Mutating a minibinder against a Paenibacillus rigui MPN domain protein

The target is an MPN domain-containing protein from Paenibacillus rigui.

Target sequence: MSAAMKDCISISSRLMQQIEQYCIAHLPYEACGLLLGTEAKPQTEMPLFVRRFVGIPNTAANPRRHFVMDPSVFIPYLFVPNPSHESIIGIFHSHPSAPPVPSVEDLQTSWIDVPSHWIVSIQNADQPEWQAYRYEKLHPNESGSLTRFKPLRLITTT

Starting binder, 65 residues: MSEEEEEEEELRRAARRLRRAVREDLKYYSLEEIIEILERLARKYGRQIRRLIEEIIREFREELR

Predicted structure:
């Protein structure tokens, strides 16, 4: 595994618990939303830091197995900066009945430019499983190009 | 340095993200719904933001045709 700080991402255990409860409250549907925080700074070798989340309603036609973020909620976040000057550094969604591995549908998402994609598996709600990924287009100049995923190292803080 | 330039850069970044999302994932979003959301957002903001959003709306309406 690469030890580069760009392949690491930090999140507090308290925030993870809040996201878990949000996801559990949406069972049996997938929950989704945005992760806000600070981008990595090469000068200080600081990793990406997730500072808070914004839950976004899932408007997918089949919400048990797919997520589509409600555009009436996410579009304002694109155009109006949050008060803390935090950036969108991640997108999360939950898997109610699958491990924390991207599905084919997950990889077809348009959010390639976001540095991290997080999956919270709550197939066992007593022991949620977390993984974060970087998505990359194989051929970025071609429409319909396949997407790869590469795990990020999660650094959980207390 | 320039606060207005930083704001405009963020708006242009948001516009690029939205254009990409719509073009890559039209099957996931109703383009008509997105246009309505953008129209409401444009009424809420000042001329600089409104003008950029209205450019995006015109572009999306051409794609509906």
């Amino acid at each position: 595994m690469s030890a580069a700080m760009k392949d690491c991402i930090s999140i507090s255990s308290r925030l993870m618990q809040q996201i878990e409860q949000y996801c559990i409250a949406h069972l049996p549907y997938e929950a989704c939303g945005l992760l806000l925080g600070t981008e990595a700074k090469p000068q200080t070798e600081m990793p990406l830091f997730v500072r808070r989340f914004v839950g976004i309603p899932n408007t997918a036609a089949n919400p048990r197995r797919h997520f589509v973020m409600d555009p009436s909620v996410f579009i304002p976040y694109l155009f109006v900066p949050n008060p803390s000057h935090e950036s969108i550094i991640g997108i999360f969604h939950s898997h109610p009945s699958a491990p924390p591995v991207p599905s084919v549908e997950d990889l077809q998402t348009s959010w390639i430019d976001v540095p991290s994609h997080w999956i919270v598996s709550i197939q066992n709600a007593d022991q949620p499983e977390w993984q974060a990924y970087r998505y990359e287009k194989l051929h970025p100049n071609e429409s319909g190009s396949l997407t790869r995923f590469k795990p990020l190292r999660l650094i959980t803080t207390t | 340095m320039s606060e207005e330039e930083e704001e405009e850069e963020e708006l242009r970044r948001a516009a690029r993200r939205l254009r990409r999302a719509v073009r890559e994932d039209l099957k996931y979003y109703s383009l008509e719904e997105i246009i309505e959301i953008l129209e409401r957002l444009a009424r809420k903001y000042g001329r600089q933001i409104r003008r950029l959003i209205e450019e995006i709306i015109r572009e999306f309406r051409e794609e509906l045709r």

All structures and binding outcomes here come from computed predictions, and none is measured.

Round 1 tries Ile37→Tyr in the binder's second helix, where isoleucine rests against target Pro71, Ser72 and Ile75. Is the variant likely to gain or lose affinity?

Prediction: Likely to lose affinity. The binder can no longer be placed reliably on the target, perhaps because the ring is too bulky for this spot.

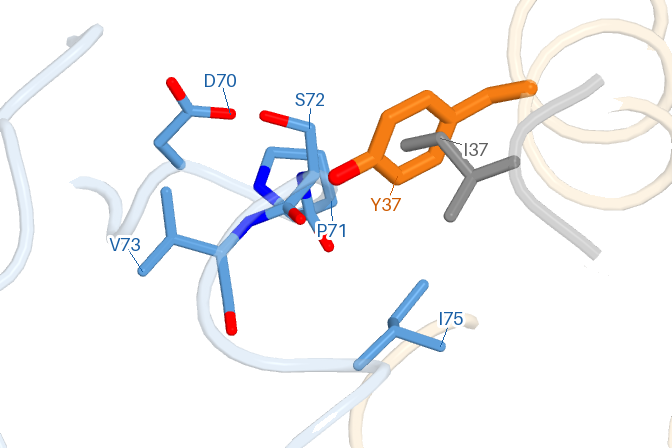
Ile37→Tyr, overlaid on the earlier pose near target Pro71, Ser72 and Ile75, with the old side chain gray, the new one orange and target residues blue. Each close-up shows one of several predicted models, with close polar atoms joined by dashes; the discussion ignores those that don't recur across predictions.

Round 2 tries Tyr29→Phe in a binder loop, where tyrosine touches target Val68, Pro71 and Phe74. Is this bad news for predicted binding?

Prediction: Neither good nor bad, so the starting design stays. Phenylalanine keeps only the Pro71 contact, and the hydroxyl seems dispensable here.

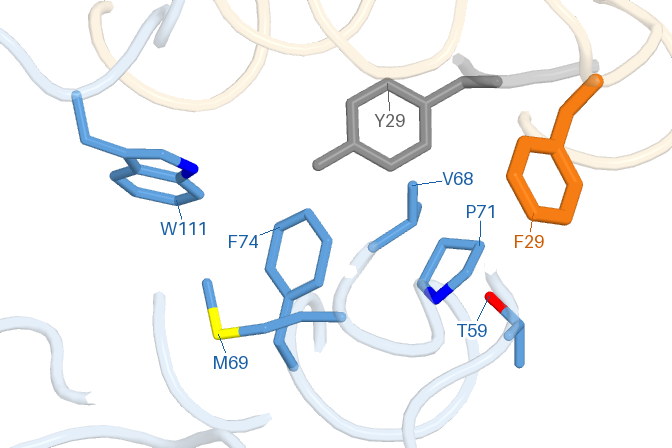
Tyr29→Phe with target Val68, Pro71 and Phe74.

Round 3 tries Asp25→Asn in the binder's first helix, where aspartate hydrogen-bonds to target Ser110. Does the variant retain less predicted affinity than the running best?

Prediction: No, it holds more and becomes the running best. The pose shifts, bringing Asn25 against target Pro71, while binder Arg17, Arg20 and Ala21 pick up target Leu78, Trp111 and Ile75 respectively. Some other contacts lapse. A neutral amide probably tolerates this nonpolar surface better than a charge does.

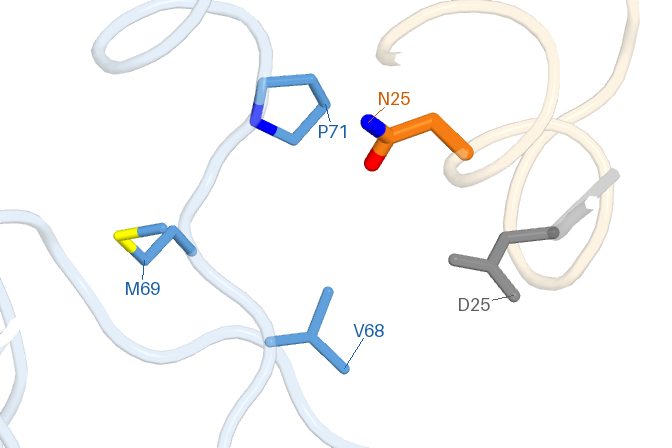
Asp25→Asn, with the old binder overlaid on the new pose, near target Val68, Met69 and Pro71.

Round 4 combines Glu24→Arg, Ile37→Met and Tyr45→Phe. Glu24 lies against target Ser110, and Ile37 against Pro71, Ser72 and Ile75. Loop residue Tyr45 touches target Phe79 and Pro81 and hydrogen-bonds to the Phe79 backbone. Is modelled binding left intact?

Prediction: No, it is severely impaired, and no dependable pose emerges. The reversed charge, the flexible methionine or the missing hydroxyl could each be responsible.

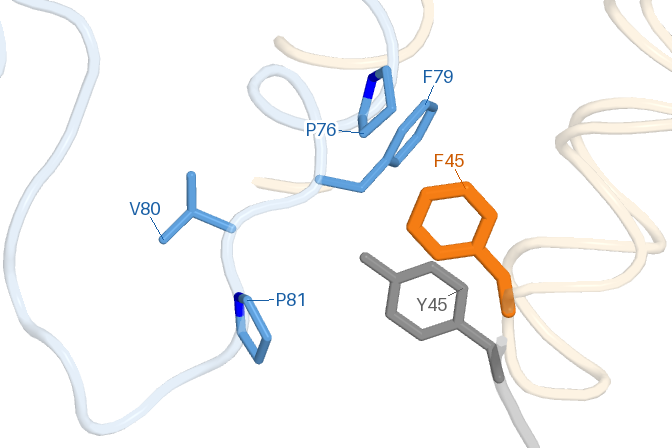
Tyr45→Phe with target Phe79, Val80 and Pro81.

Round 5 combines Arg13→Leu, Leu18→Phe and Ile53→Val. Arg13 forms a salt bridge with target Glu39, while Leu18 and, from the third helix, Ile53 meet target Phe79. Would this be a gain or a loss for predicted binding?

Prediction: A large loss. Phe18 touches target Ile75 as well as Phe79, but Leu13 and Val53 lose contact. The shorter valine may fall short of Phe79, though its share of the damage is unknown.

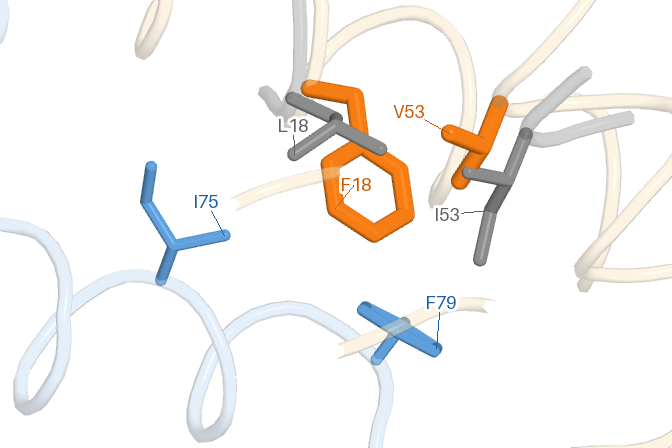
Leu18→Phe and Ile53→Val with target Ile75 and Phe79.

Round 6 tries Ala14→Met in the first helix, where alanine touches target Phe79. Is predicted binding increased, decreased or unchanged?

Prediction: About unchanged, and the mutation is not kept. Methionine also meets Phe79, while binder Leu52 loses it, so one nonpolar contact may simply replace another.

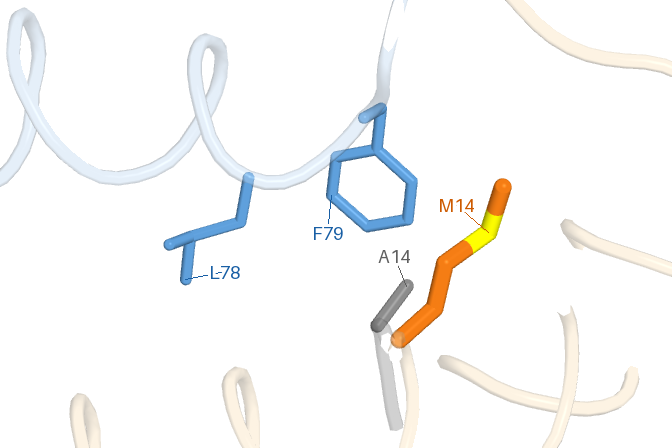
Ala14→Met with target Leu78 and Phe79.

Round 7 combines Glu10→Asp, Glu24→Leu and Ile53→Val. Glu10 has no lasting target contact, Glu24 touches target Ser110, and Ile53 touches target Phe79. Is affinity likely to rise or fall?

Prediction: Likely to fall sharply. Asp10 stays out of contact, Leu24 moves onto target Trp111, and Val53 again misses Phe79. Two large losses now share that valine, which casts suspicion on it without isolating it.

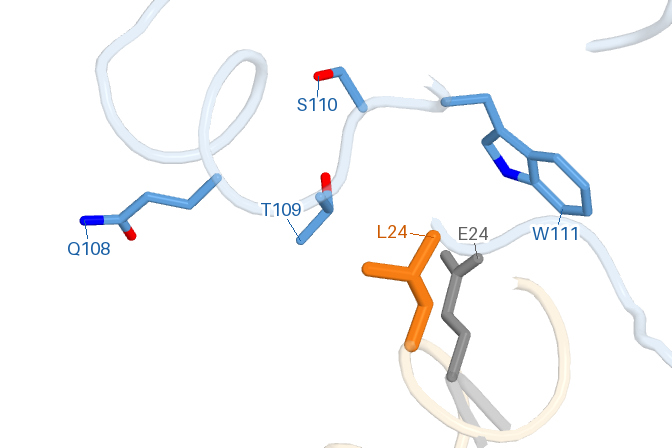
Glu24→Leu with target Ser110 and Trp111.

Round 8 tries Glu24→Tyr alone, replacing the first-helix glutamate beside target Ser110. Is this bad news for predicted binding?

Prediction: Yes, it is bad news. Tyrosine hydrogen-bonds to the backbone of target Thr109, but binder Arg17 and Arg20 lose target Trp111, and Arg20 also loses Ser110. The ring seems to win its bond at its neighbours' expense.

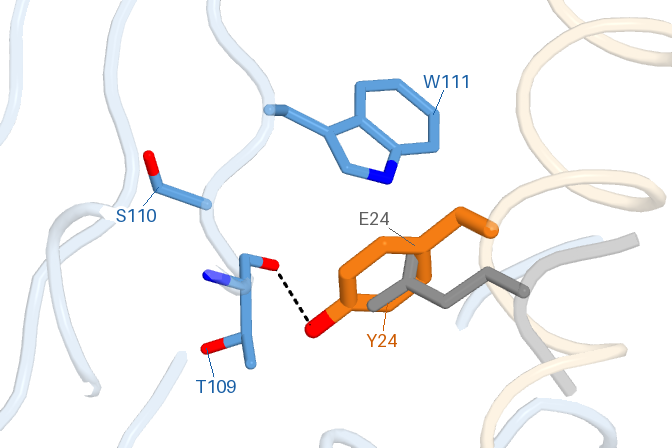
Glu24→Tyr with target Thr109, Ser110 and Trp111.

Round 9 tries Ile37→Phe, at the position facing target Pro71, Ser72 and Ile75. Does the variant retain less predicted affinity than the running best?

Prediction: Yes, far less, and its placement becomes uncertain. Phenylalanine lacks tyrosine's hydroxyl, so the ring itself looks like the problem.

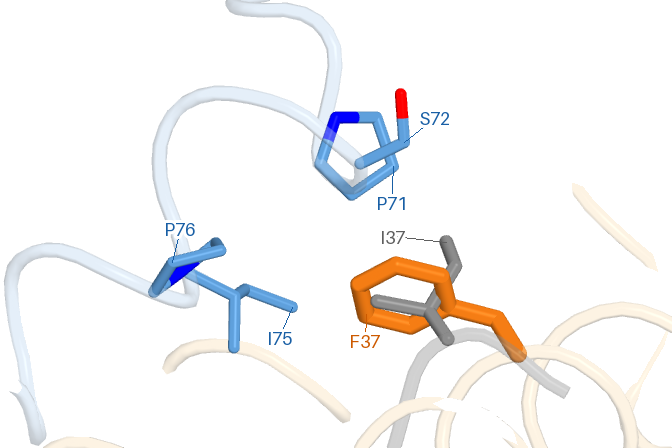
Ile37→Phe with target Pro71, Ser72 and Ile75.

Round 10 combines Ala14→Tyr, Arg20→Tyr and Tyr45→Ile. Ala14 and Tyr45 touch target Phe79, with Tyr45 also bonding to its backbone and touching Pro81. Arg20 lies against target Ser110 and Trp111 and forms a salt bridge with Asp113. Is modelled binding left intact?

Prediction: No, it is impaired. Tyr14 and Ile45 still meet Phe79, but the backbone bond is gone, and Tyr20 touches only Asp113. Binder Arg17 also loses target Leu78 and Trp111. The lost packing may outweigh new polar contacts elsewhere, though no single mutation can be blamed.

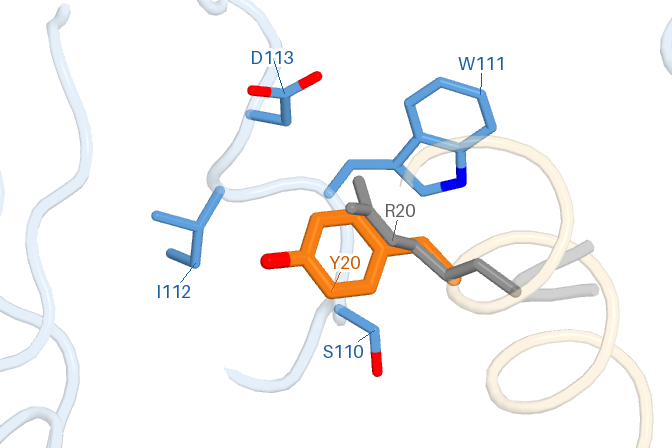
Arg20→Tyr with target Ser110, Trp111 and Asp113.

Round 11 tries Arg20→Thr, replacing the first-helix arginine that touches target Ser110 and Trp111 and pairs with Asp113. Would this be a gain or a loss for predicted binding?

Prediction: A gain, giving a new running best. Threonine keeps Ser110 and Trp111 without the salt bridge. Binder Arg17 and Glu24 gain hydrogen bonds to the backbones of target Ile88 and Ser110 respectively, and Ala21 reaches target Phe74, though some contacts with Ile75 and Phe79 lapse. The smaller side chain may let the helix settle closer.

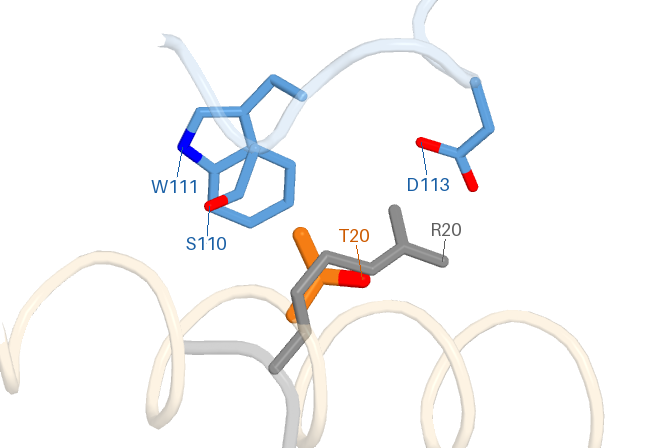
Arg20→Thr with target Ser110, Trp111 and Asp113.

Round 12 combines Ala14→Met, Tyr28→His and Leu41→Ile. Ala14 now only grazes target Leu78, Tyr28 rests on target Val68, and Leu41, in the second helix, touches target Ile75 and Pro76. Is predicted binding increased, decreased or unchanged?

Prediction: Increased, and all three join the running best. Met14 reaches target Phe79, His28 and Ile41 keep their predecessors' partners, and binder Lys27 gains a hydrogen bond to target Ser110. The added contacts may help, but credit cannot be divided, and Met14 alone was neutral earlier.

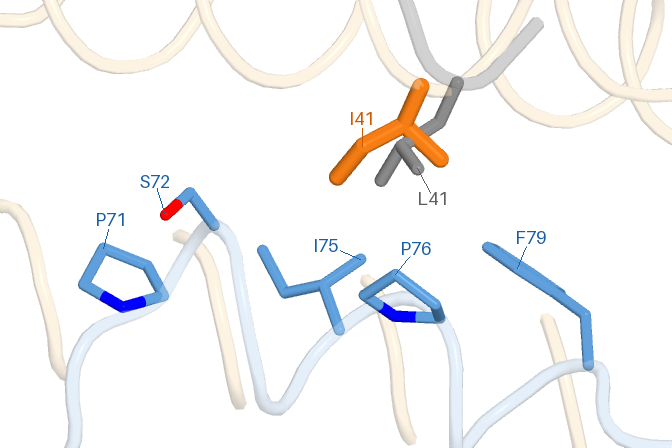
Leu41→Ile with target Ile75 and Pro76.

Round 13 combines Arg17→Tyr, Arg23→Tyr and Leu38→Arg. Arg17 lies along target Leu78 and Trp111 and bonds to the Ile88 backbone. Arg23 brushes target Ser110, and Leu38 touches target Ile75. Is affinity likely to rise or fall?

Prediction: Likely to fall sharply, with no reliable pose. Losing Arg17's bond and placing a charge against nonpolar Ile75 are both plausible causes.

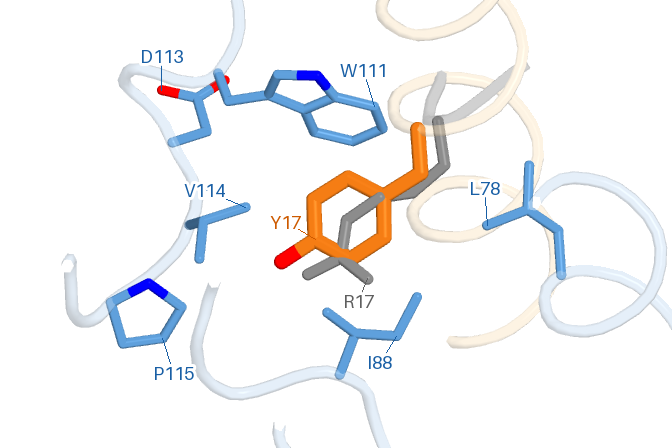
Arg17→Tyr with target Leu78, Ile88 and Trp111.

Round 14 tries Ile49→Tyr in the third helix, where isoleucine meets target Phe79. Is this bad news for predicted binding?

Prediction: Yes, it is bad news. Tyrosine still touches Phe79, so the contacts do not explain the drop.

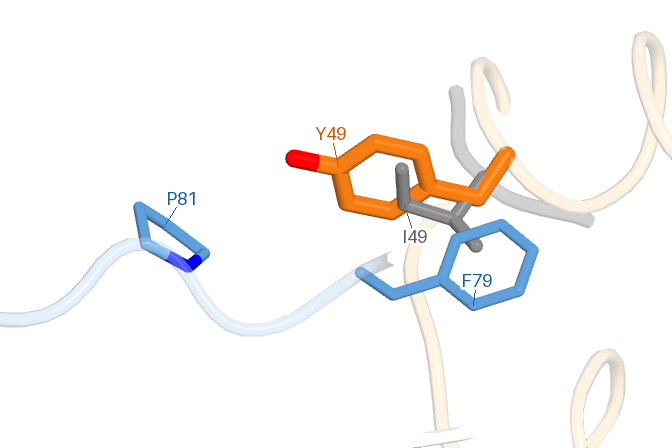
Ile49→Tyr with target Phe79 and Pro81.

Round 15 combines Arg13→Phe, Asn25→Met and Arg40→Lys. Arg13 pairs with target Glu39, Asn25 touches target Pro71, and Arg40 has no lasting target contact. Does the variant retain less predicted affinity than the running best?

Prediction: No, about the same, and it is not adopted. Phe13 and Lys40 make no stable contact, while Met25 adds target Ile75 as binder Ala21 loses it. The salt bridge appears dispensable, unless another mutation compensates.

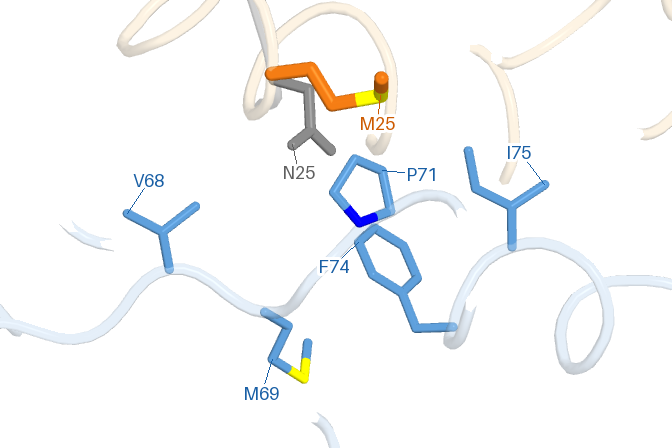
Asn25→Met with target Pro71 and Ile75.

Round 16 combines Asn25→Gln, Lys27→Asn and Ile53→Leu. Asn25 touches target Pro71, Lys27 hydrogen-bonds to target Ser110 and the Gln108 backbone, and Ile53 meets target Phe79. Is modelled binding left intact?

Prediction: No, it is impaired. Gln25 adds target Phe74 and Leu53 keeps Phe79, but Asn27 only skims lysine's former partners. Its shorter reach is a plausible cause, although it is not tested alone.

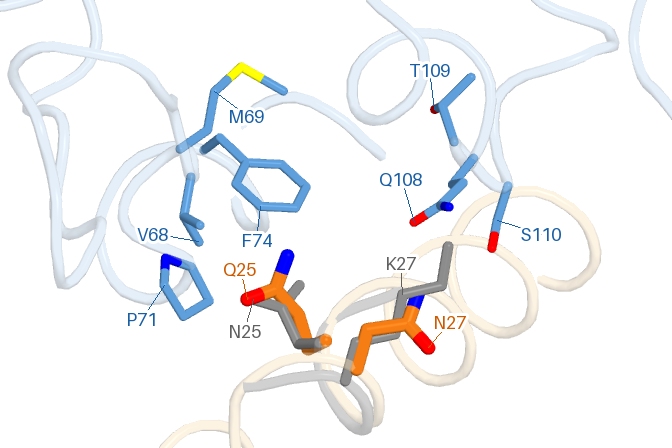
Asn25→Gln and Lys27→Asn with target Pro71, Phe74, Gln108 and Ser110.

Round 17 combines Arg17→Gln, Ile49→Ala and Ile53→Lys. Arg17 engages target Leu78, Trp111 and the Ile88 backbone, and both isoleucines touch target Phe79. Would this be a gain or a loss for predicted binding?

Prediction: A loss. Gln17 keeps only Leu78, Ala49 still touches Phe79, and Lys53 loses it. Two parts of the interface thin at once, and either could be responsible.

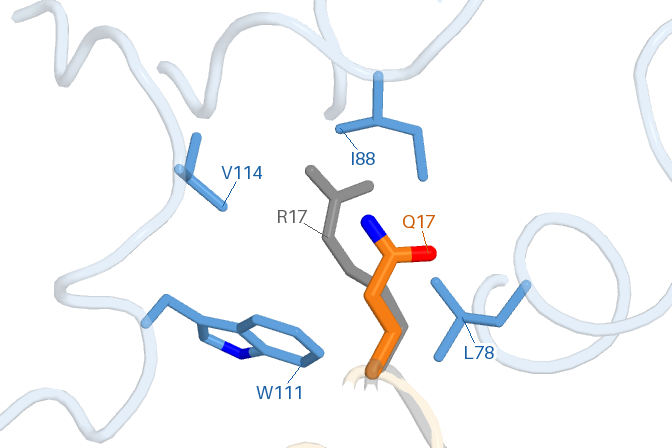
Arg17→Gln with target Leu78, Ile88 and Trp111.

Round 18 tries Ile37→Phe on the current running best, where isoleucine touches target Pro71 and Ser72. Is predicted binding increased, decreased or unchanged?

Prediction: Decreased. This time the pose holds, and phenylalanine even adds target Ile75. The contacts do not account for the loss, but it agrees with the earlier hints that a ring fits poorly here.

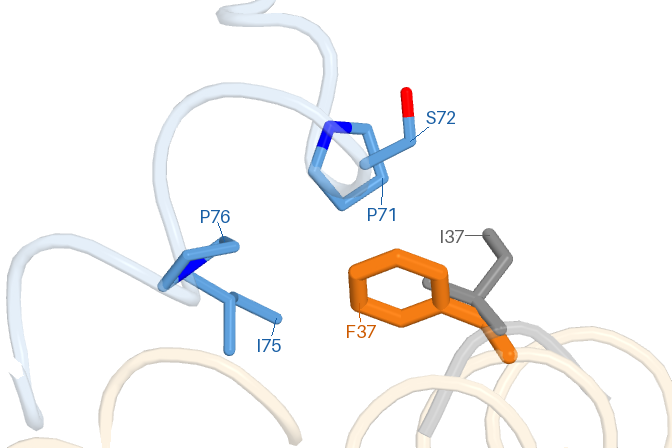
Ile37→Phe with target Pro71, Ser72 and Ile75.

Round 19 tries Asn25→Gln alone, replacing the asparagine against target Pro71. Is affinity likely to rise or fall?

Prediction: Likely neither, so asparagine stays. Glutamine keeps Pro71, suggesting that either neutral amide serves and that round 16's loss involves its other mutations.

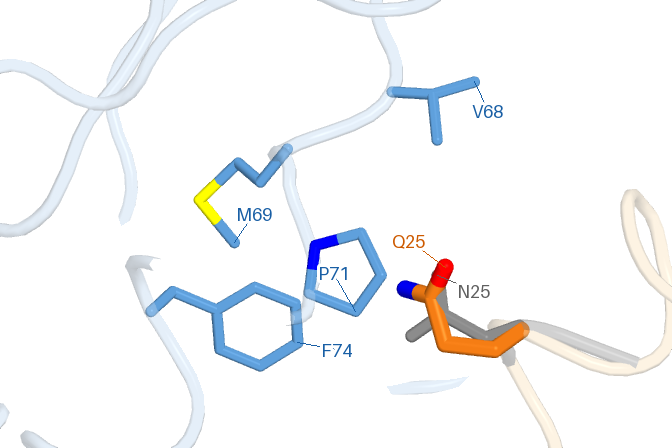
Asn25→Gln with target Pro71 and Phe74.

The overall best is the round 12 design, carrying Ala14→Met, Arg20→Thr, Asp25→Asn, Tyr28→His and Leu41→Ile. It has a confidently modelled interface and is predicted to bind far better than the start.

Final binder: MSEEEEEEEELRRMARRLRTAVRENLKHYSLEEIIEILERIARKYGRQIRRLIEEIIREFREELR

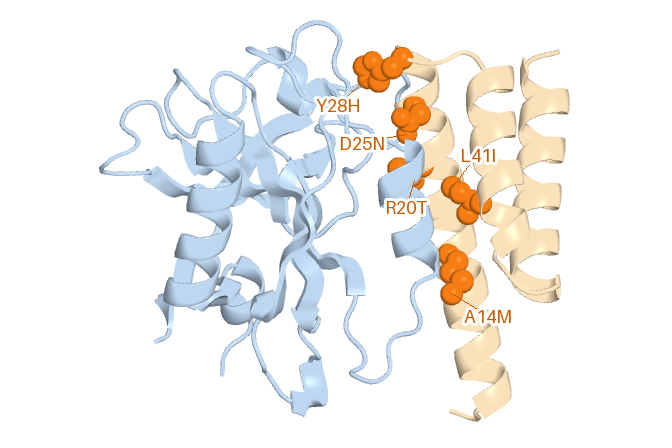
The final complex, with the target pale blue, the binder pale orange and the side chains that differ from the start as orange spheres.

The predictions favor nonpolar cover for the target helix running from Pro71 to Phe79. Binder Met14, Leu18, Tyr45, Ile49 and Ile53 gather around Phe79, while Ala21, Ile37, Leu38 and Ile41 cover the earlier turns. Position 25, beside target Pro71, does best uncharged.

Around target Ser110 and Trp111, the predictions favor a small threonine at binder position 20 and long polar side chains that reach the target backbone: Arg17 to Ile88, Glu24 to Ser110 and Lys27 to Gln108. Salt bridges to target Asp113 and Glu39 seem to matter less.

The clearest things to avoid are aromatic rings at binder position 37 and tyrosine at 24 or 49. Replacing Arg17, Lys27 or Ile53, or putting a charge at 38, also looks risky, though that evidence comes only from combined mutations.